# Reading a minibinder against an Acinetobacter TIR domain, change by change

The target is the TIR domain-containing protein from Acinetobacter, possibly one domain of a longer chain.

Target sequence: MSNLNVFLSYCHEDEQFKLKLLKYLKPVLKGFNASLWHDGNILTGQSLEDSIQEALEQSTIFICLISSDYLASDYCIDKELEYALDKQKIGKANIFPVVLRKCNWTHTIFYDLKCQPKDAKPVIKWDDEDDVYTEISDELAKVLKSLTSNNIKKK

Starting minibinder, the first reference: MEVFEIRGNEVYARVRRNPRTGEAKVVVVIGNERYIKRFRYPIPPGYTPGEAAEAQLRYVLENIEEYEAEAARRHEEDRARRRRRRRHQ

Here is the predicted structure of the unmutated complex.
Amino acid sequence: MSNLNVFLSYCHEDEQFKLKLLKYLKPVLKGFNASLWHDGNILTGQSLEDSIQEALEQSTIFICLISSDYLASDYCIDKELEYALDKQKIGKANIFPVVLRKCNWTHTIFYDLKCQPKDAKPVIKWDDEDDVYTEISDELAKVLKSLTSNNIKKK
Amino acid sequence: MEVFEIRGNEVYARVRRNPRTGEAKVVVVIGNERYIKRFRYPIPPGYTPGEAAEAQLRYVLENIEEYEAEAARRHEEDRARRRRRRRHQ
Repeated sequence: MSNLNVFLSYCHEDEQFKLKLLKYLKPVLKGFNASLWHDGNILTGQSLEDSIQEALEQSTIFICLISSDYLASDYCIDKELEYALDKQKIGKANIFPVVLRKCNWTHTIFYDLKCQPKDAKPVIKWDDEDDVYTEISDELAKVLKSLTSNNIKKK
Repeated sequence: MEVFEIRGNEVYARVRRNPRTGEAKVVVVIGNERYIKRFRYPIPPGYTPGEAAEAQLRYVLENIEEYEAEAARRHEEDRARRRRRRRHQ
């Protein structure tokens, strides 16, 4: 079965942003029959490394929640992002970067990518929480739609 | 560096520097609908990293069937290992 599989990469310091974002993503993911993976999906007793690797291999969209803590995380950068970048380079995944808080992301590979929210304005700088998370979820829907169309063409 | 499509695989090369040791290596990436596998190579003496990446990419493309087979083998080994671990809940 060809699935839209979303991998959510974030550092633990940003858990509250992740929780808020997921409330808005849920309807979009359901509408596209897309699955979401994040570290909360790991069952007690499962190998963390194997679970993450399997999810990365299956992912078609890689959402990363960018903050100073994320950029400083060797695990998120070296293990998760680097793999996703290789997938994107060969056309097998799309990276969906979301700038949460002010940080030096412009000195990273993210400078060459279109980042969310609009104009890469950090999430915490928006006046209305509903506005920013709705905008992010609308942009994800566009990516999911594009991937559905591309899968049909490749058949 | 440019991505090449051959036999249903996407292939490209990049340079990666180990942040802990400073050692640079060439990484050749082979991907398809089932997996991505990465092959790592030291940079030979006398080569710039870019020259080494280009040379290694050319070699892999010229011998793609051998690399395709090795990538598939690694993928199946990884899947088998993960299945054994799940059985030992």

Every structure and every effect on binding described here was computed, not measured, and may be wrong.

## 1. V3I and V29I

This variant lengthened two valines of the binder. V3, in a loop, rested against the target's K89, and V29, on strand 3, lay against the target's D86. Both changes kept the side chain nonpolar and added a little bulk.

The variant was predicted to weaken binding severely, so the reference stayed as it was. The model could not place it reliably on the target, which leaves no new contacts to read. Crowding by the larger side chains is one possible reason, but the pair was not separated.

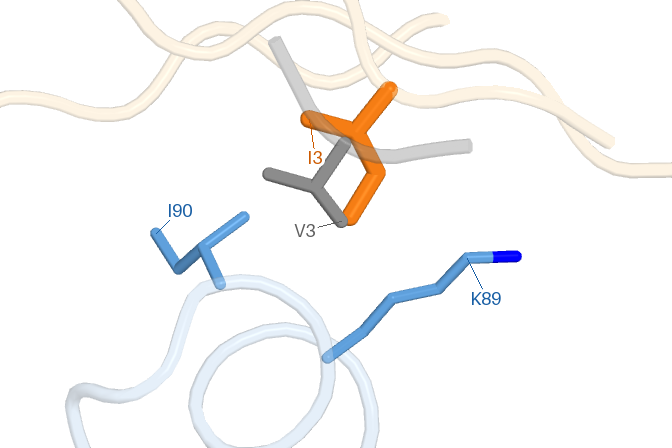
Close-up of V3I, with the old side chain in gray, the new one in orange and the target's K89 and I90 in blue. The close-ups each come from a single predicted structure, whose polar contacts are dashed; some don't hold up in repeat predictions, and the text doesn't count them.

## 2. E33R and R38I

Two charged binder residues were replaced here. E33, in a loop, formed a salt bridge with the target's K92, while R38, on strand 4, formed one with the target's D86. The first change reversed a charge and the second removed one.

By the score this variant was far inferior, and the reference was kept. Its placement on the target was not trustworthy either. Each change took away an opposite-charge pairing, which probably hurt, though the result cannot be assigned to one of them.

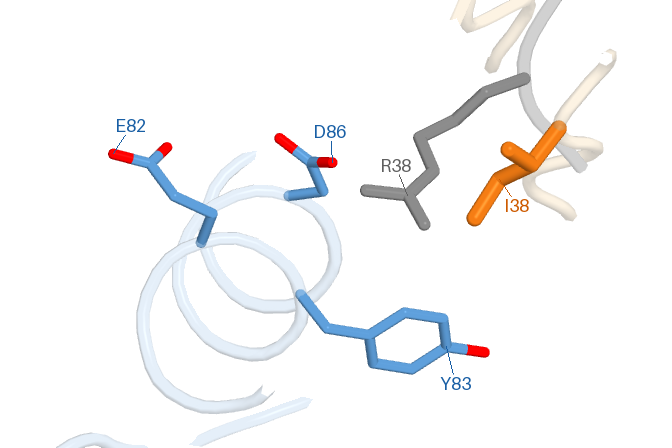
Close-up of R38I, with the target's E82, Y83 and D86.

## 3. R14T and R86K

R14, on the binder's strand 2, formed a salt bridge with the target's D86. R86, on the binder's helix, formed another with the target's E54. Threonine is polar but uncharged, whereas lysine keeps the positive charge.

Binding was predicted to weaken greatly, and the reference did not change. No dependable pose came out of the model. Since K86 could still pair with an acid, the lost charge at position 14 is the likelier problem, but this variant does not isolate it.

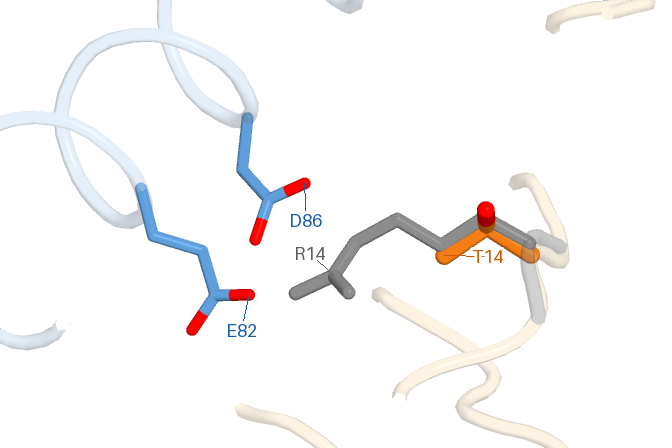
Close-up of R14T, the variant laid onto the earlier design's pose, with the target's E82 and D86.

## 4. R16I and E33I

R16, on the binder's strand 2, formed salt bridges with the target's D78 and E82 and also lay against E82. E33 was again the loop residue paired with the target's K92. Both became isoleucine, which is nonpolar and uncharged.

The score put this variant far below the reference, which therefore stayed in place. Once more the model gave no pose worth interpreting. Isoleucine cannot form a salt bridge, so the target's charged residues probably lost their partners. How much each position contributed is unknown.

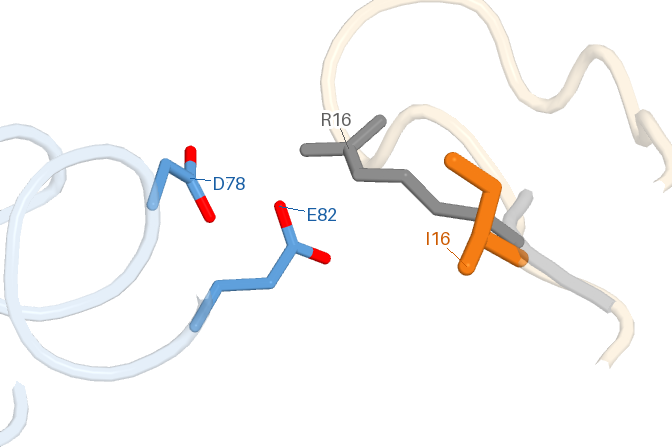
Close-up of R16I, the variant laid onto the earlier design's pose, with the target's D78 and E82.

## 5. Y12N

This was a single change on the binder's strand 2. Y12 lay against the target's D86, K89 and I90, and it also hydrogen-bonded to D86. Asparagine can still hydrogen-bond, but it is much smaller and has no aromatic ring.

The variant was predicted to bind much more weakly, and the reference was retained. The model no longer settled on a credible placement. With only one change made, the loss belongs to position 12, and the missing aromatic surface is a likely cause.

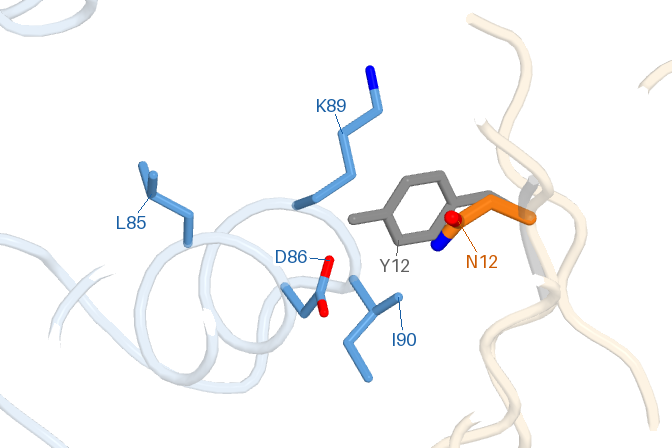
Close-up of Y12N, the variant laid onto the earlier design's pose, with the target's L85, D86, K89 and I90.

## 6. E10Q and P19R

E10, on the binder's strand 2, rested against the target's I90. P19, in a binder loop, had no steady contact with the target. Glutamine removed a negative charge at about the same size, and arginine put a long, positively charged side chain where proline had been.

This variant was superior by the score and became the new reference, carrying both changes. Q10 still lay against I90. R19 formed a salt bridge with the target's D74, hydrogen-bonded to the backbone of L71 and rested against I77. Elsewhere, the binder's I36 lost its contact with Y83, and the binder's R82 no longer lay against D50. The new contacts at R19 probably helped, although the share due to E10Q is unknown.

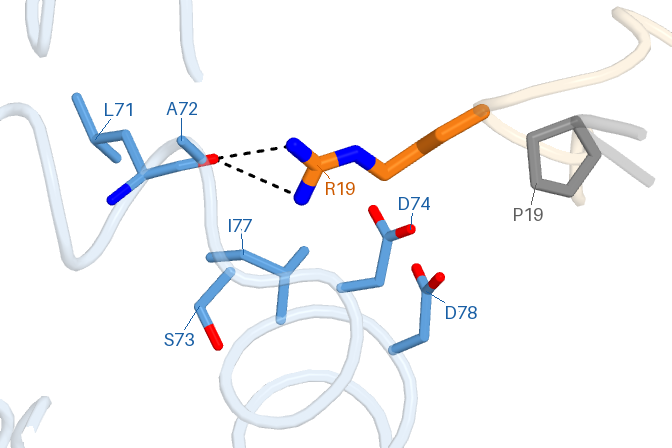
Close-up of P19R, with the target's L71, A72, S73, D74, I77 and D78.

## 7. Y12F and R79M

Position 12 was changed again, this time keeping the ring and dropping only the hydroxyl. In the reference, Y12 touched the target's D86, K89 and I90 and hydrogen-bonded to D86. R79, on the binder's helix, had no steady contact, and methionine replaced its charge with a nonpolar side chain.

The pair was predicted to strengthen binding, and both changes passed into the reference. F12 kept its contacts with D86, K89 and I90 without the hydrogen bond, while M79 made only slight contact with the target's E57. The binder's R19 also gained a hydrogen bond to the backbone of S73. The ring seems to matter more than the hydroxyl, though R79M may have contributed.

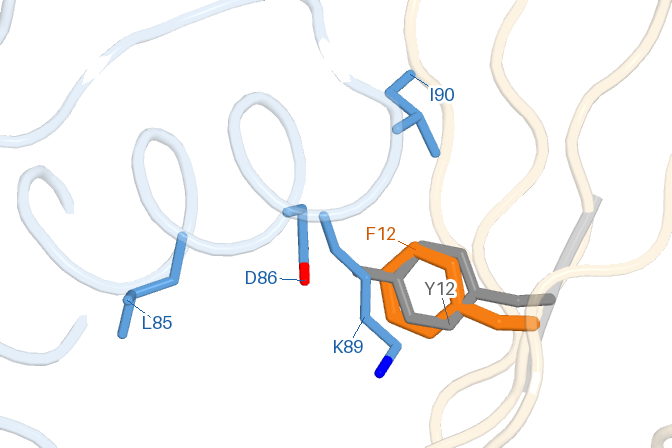
Close-up of Y12F, with the target's L85, D86, K89 and I90.

## 8. R20N and R81K

R20, in the same binder loop as R19, formed a salt bridge with the target's D74. R81, on the binder's helix, formed one with the target's D50. The variant swapped the first for a shorter, neutral side chain and the second for another positive one.

The score barely distinguished this variant from the reference, which was left unchanged. N20 hydrogen-bonded to D74 in place of the salt bridge, and K81 only grazed D50. The binder's R19 lost its hydrogen bond to the backbone of S73, but the binder's D78 no longer sat near the like-charged E57 of the target. R19 still paired with D74, which may have softened the change at position 20.

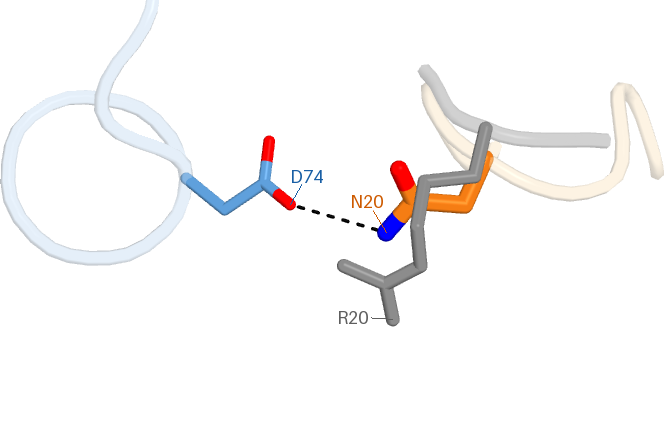
Close-up of R20N, with the target's D74.

## 9. R20K and R82E

R20 again started from its salt bridge with the target's D74. R82, on the binder's helix, lay against the target's E54 and formed a salt bridge with E57. Lysine preserved the charge at position 20, while glutamate reversed it at position 82.

Predicted binding dropped heavily, and the reference stood. K20 kept the salt bridge with D74, but E82 had no steady contact. The binder's R19 lost its hydrogen bond to S73 and its contact with I77, and the binder's R85 lost its salt bridge with D50. A negative side chain facing the target's acids was probably repelled, which makes R82E the likelier culprit, though it was not tested alone.

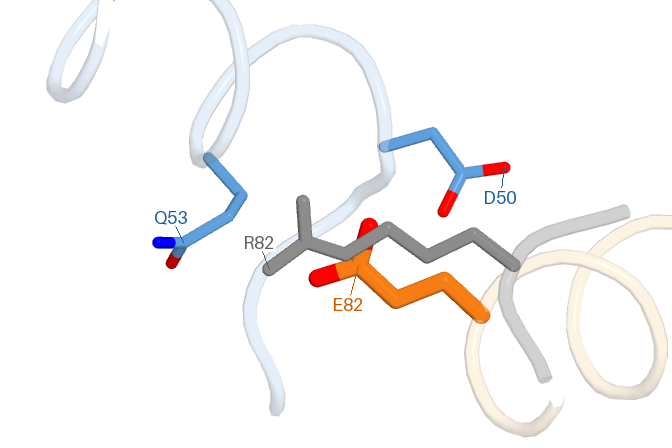
Close-up of R82E, the old binder laid onto the new pose, with the target's D50 and Q53.

## 10. R14K and R19Y

R14 formed its salt bridge with the target's D86. R19 formed one with D74, hydrogen-bonded to the backbones of L71 and S73, and rested against I77. Lysine kept the positive charge at position 14, whereas tyrosine gave it up at position 19 for an aromatic ring.

The variant was far inferior by the score, so neither change was carried forward. K14 formed salt bridges with both E82 and D86 of the target, while Y19 had no steady contact at all. That points towards the loss of arginine at position 19, without proving it.

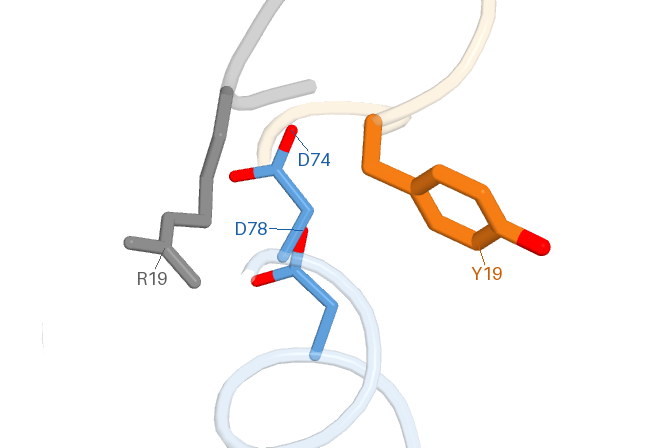
Close-up of R19Y, the old binder laid onto the new pose, with the target's D74 and D78.

## 11. V29F and R85A

V29, on the binder's strand 3, lay against the target's D86. R85, on the helix, formed a salt bridge with the target's D50 and hydrogen-bonded to S47. One change added a large aromatic ring, and the other cut a long charged side chain down to a methyl group.

A large loss of binding was predicted, and the reference remained. The model offered no reliable pose. Alanine can make neither of R85's polar contacts, and phenylalanine may have been too bulky at position 29. The variant cannot say which mattered more.

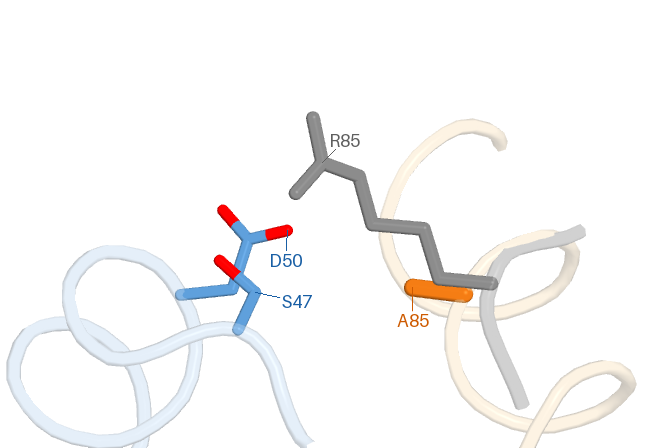
Close-up of R85A, the variant laid onto the earlier design's pose, with the target's S47 and D50.

## 12. N32S and Q89M

Both of these residues had only slight contact with the target: N32, on the binder's strand 3, with K92, and Q89, at the binder's end, with G45, Q46 and S47. Serine is smaller than asparagine but still polar, and methionine is nonpolar.

Predicted binding was essentially unchanged, and the reference was not replaced. The backbone of S32 hydrogen-bonded to K92, and M89 rested more firmly against G45 and Q46. The binder's R19, however, lost its hydrogen bond to the backbone of S73. Gains and loss may have cancelled out, but the contacts do not settle it.

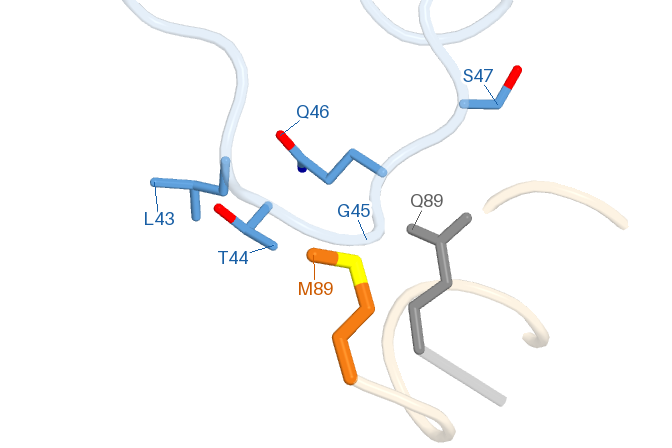
Close-up of Q89M, with the target's L43, T44, G45, Q46 and S47.

## 13. R19H

Here position 19 was changed alone. R19 formed a salt bridge with the target's D74, hydrogen-bonded to the backbones of L71 and S73, and rested against I77. Histidine is shorter but can still hydrogen-bond.

By the score, variant and reference were about level, so arginine stayed. H19 kept only a hydrogen bond to D74. The lost contacts would suggest a cost that the score did not show. Keeping a polar link to D74 may have been enough.

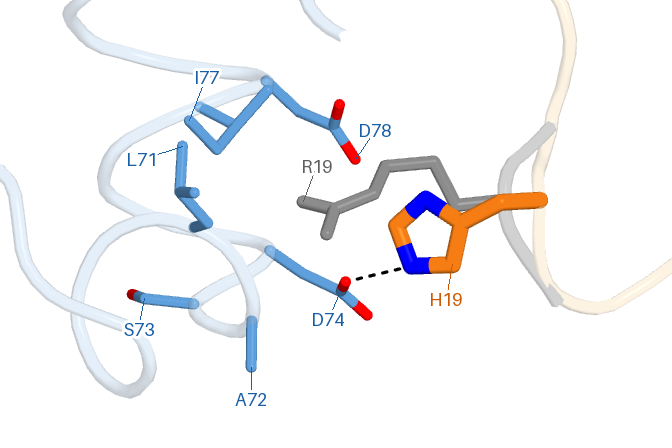
Close-up of R19H, with the target's L71, A72, S73, D74, I77 and D78.

## 14. I36V

I36, on the binder's strand 4, lay against the target's Y83, K87 and I90. Valine is also nonpolar, but slightly smaller.

The score showed no real difference, and the reference kept its isoleucine. V36 still rested against Y83, and its backbone hydrogen-bonded to the same residue, but the contacts with K87 and I90 were gone. Staying nonpolar probably preserved enough of the interaction.

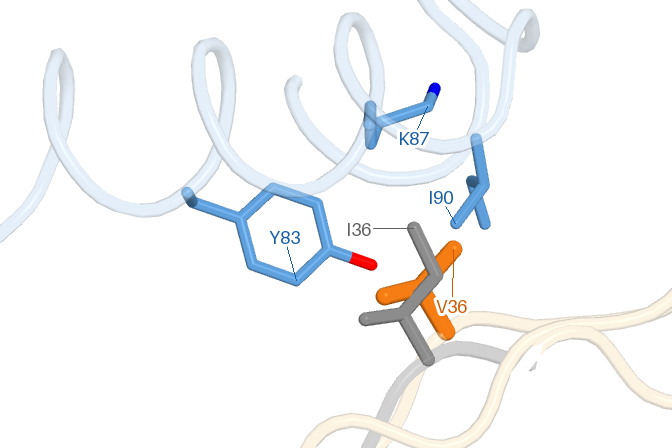
Close-up of I36V, with the target's Y83, K87 and I90.

## 15. I36Q

The same isoleucine, touching the target's Y83, K87 and I90, was next replaced by glutamine. This side chain is similar in length but polar.

The change was predicted to weaken binding drastically, and the reference was untouched. The model found no placement it could support. As the only change, it ties the loss to position 36, where a polar group was probably a poor match for nonpolar surroundings.

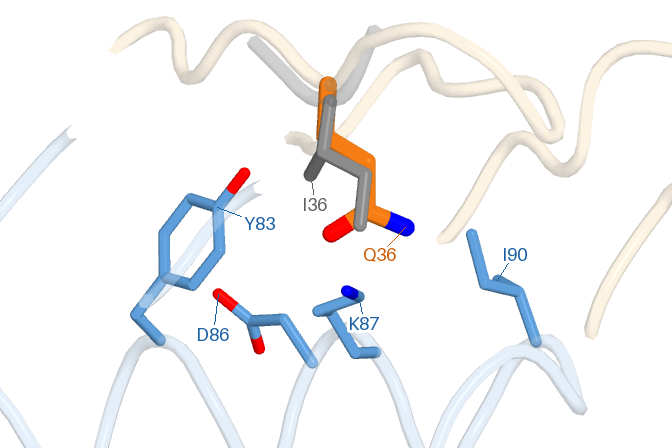
Close-up of I36Q, the variant laid onto the earlier design's pose, with the target's Y83, D86, K87 and I90.

## 16. I36L

Leucine was then tried in place of I36 and its contacts with the target's Y83, K87 and I90. It has the same number of carbons as isoleucine, arranged differently.

This variant was superior by the score, and L36 entered the reference. It kept all three contacts and added one with D86. The binder's R82 also gained a salt bridge with the target's D50. Leucine's shape may simply suit this spot better.

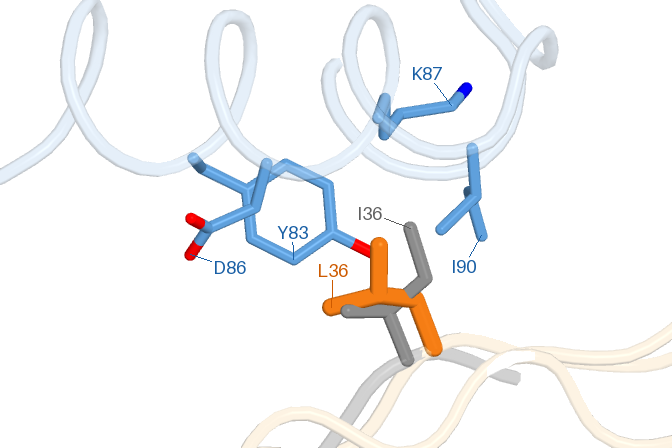
Close-up of I36L, with the target's Y83, D86, K87 and I90.

## 17. K37N and R82N

K37, on the binder's strand 4, only grazed the target's E57. R82, on the helix, lay against D50 and E54 and formed salt bridges with D50 and E57. Both became asparagine, which is polar but neutral.

Predicted binding weakened strongly, and the reference was kept. N37 had no steady contact, and N82 touched D50 and E54 only lightly. The binder's N32 lost its backbone hydrogen bond to K92, and its R85 lost a salt bridge with E54. Losing the positive charge at position 82 probably mattered most, though K37N was present too.

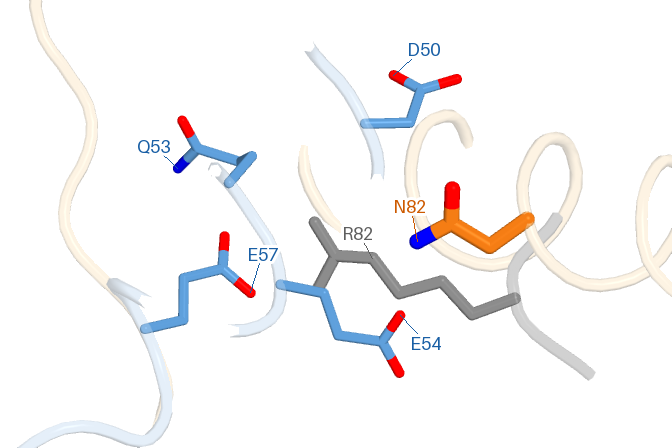
Close-up of R82N, with the target's D50, Q53, E54 and E57.

## The best design and what this target wants

The best design was the variant with I36L, which also carried E10Q, P19R, Y12F and R79M. It was predicted to bind far more strongly than the starting minibinder.

Final sequence: MEVFEIRGNQVFARVRRNRRTGEAKVVVVIGNERYLKRFRYPIPPGYTPGEAAEAQLRYVLENIEEYEAEAARRHEEDMARRRRRRRHQ

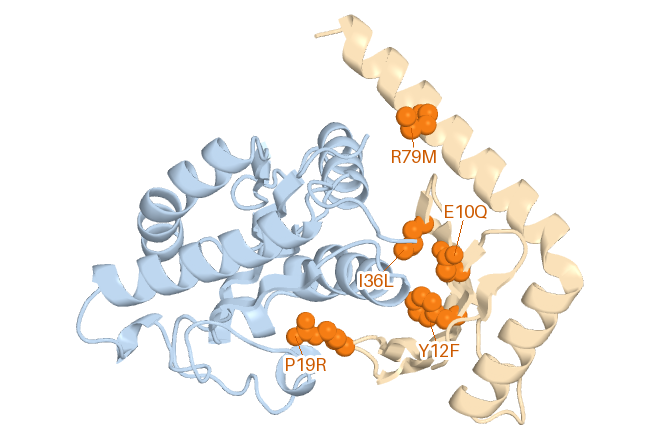
The whole final complex, with the target in pale blue, the binder in pale orange and the side chains that differ from the start as orange spheres.

The predictions favor a binder that combines a small nonpolar patch with many positive charges. The patch centers on positions 12 and 36, against the target's Y83, D86, K87, K89 and I90. Position 12 favored an aromatic side chain: asparagine failed alone, while phenylalanine did well alongside R79M. Position 36 needed a nonpolar one, with leucine best, isoleucine and valine about equal, and glutamine poor.

Around that patch, the target's acids call for arginine or lysine. On the strands, R14, R16 and R38 face D78, E82 and D86, and variants that removed these charges did badly, always with a second change present. On the helix, R82, R85 and R86 face D50, E54 and E57. Position 82 looks the most sensitive, since both glutamate and asparagine there accompanied large losses. Position 81 seemed more tolerant, as lysine cost nothing noticeable.

In the loop, a polar or positive side chain at position 19 can reach D74. Arginine arrived with a gain and histidine held level, while tyrosine appeared in a poor variant. Position 20 accepted asparagine.

What to avoid, on these predictions, is a negative charge facing the target's acidic helix, a polar residue at position 36, or the loss of the ring at position 12. Larger side chains at position 29 are also a risk, although both attempts there included another change.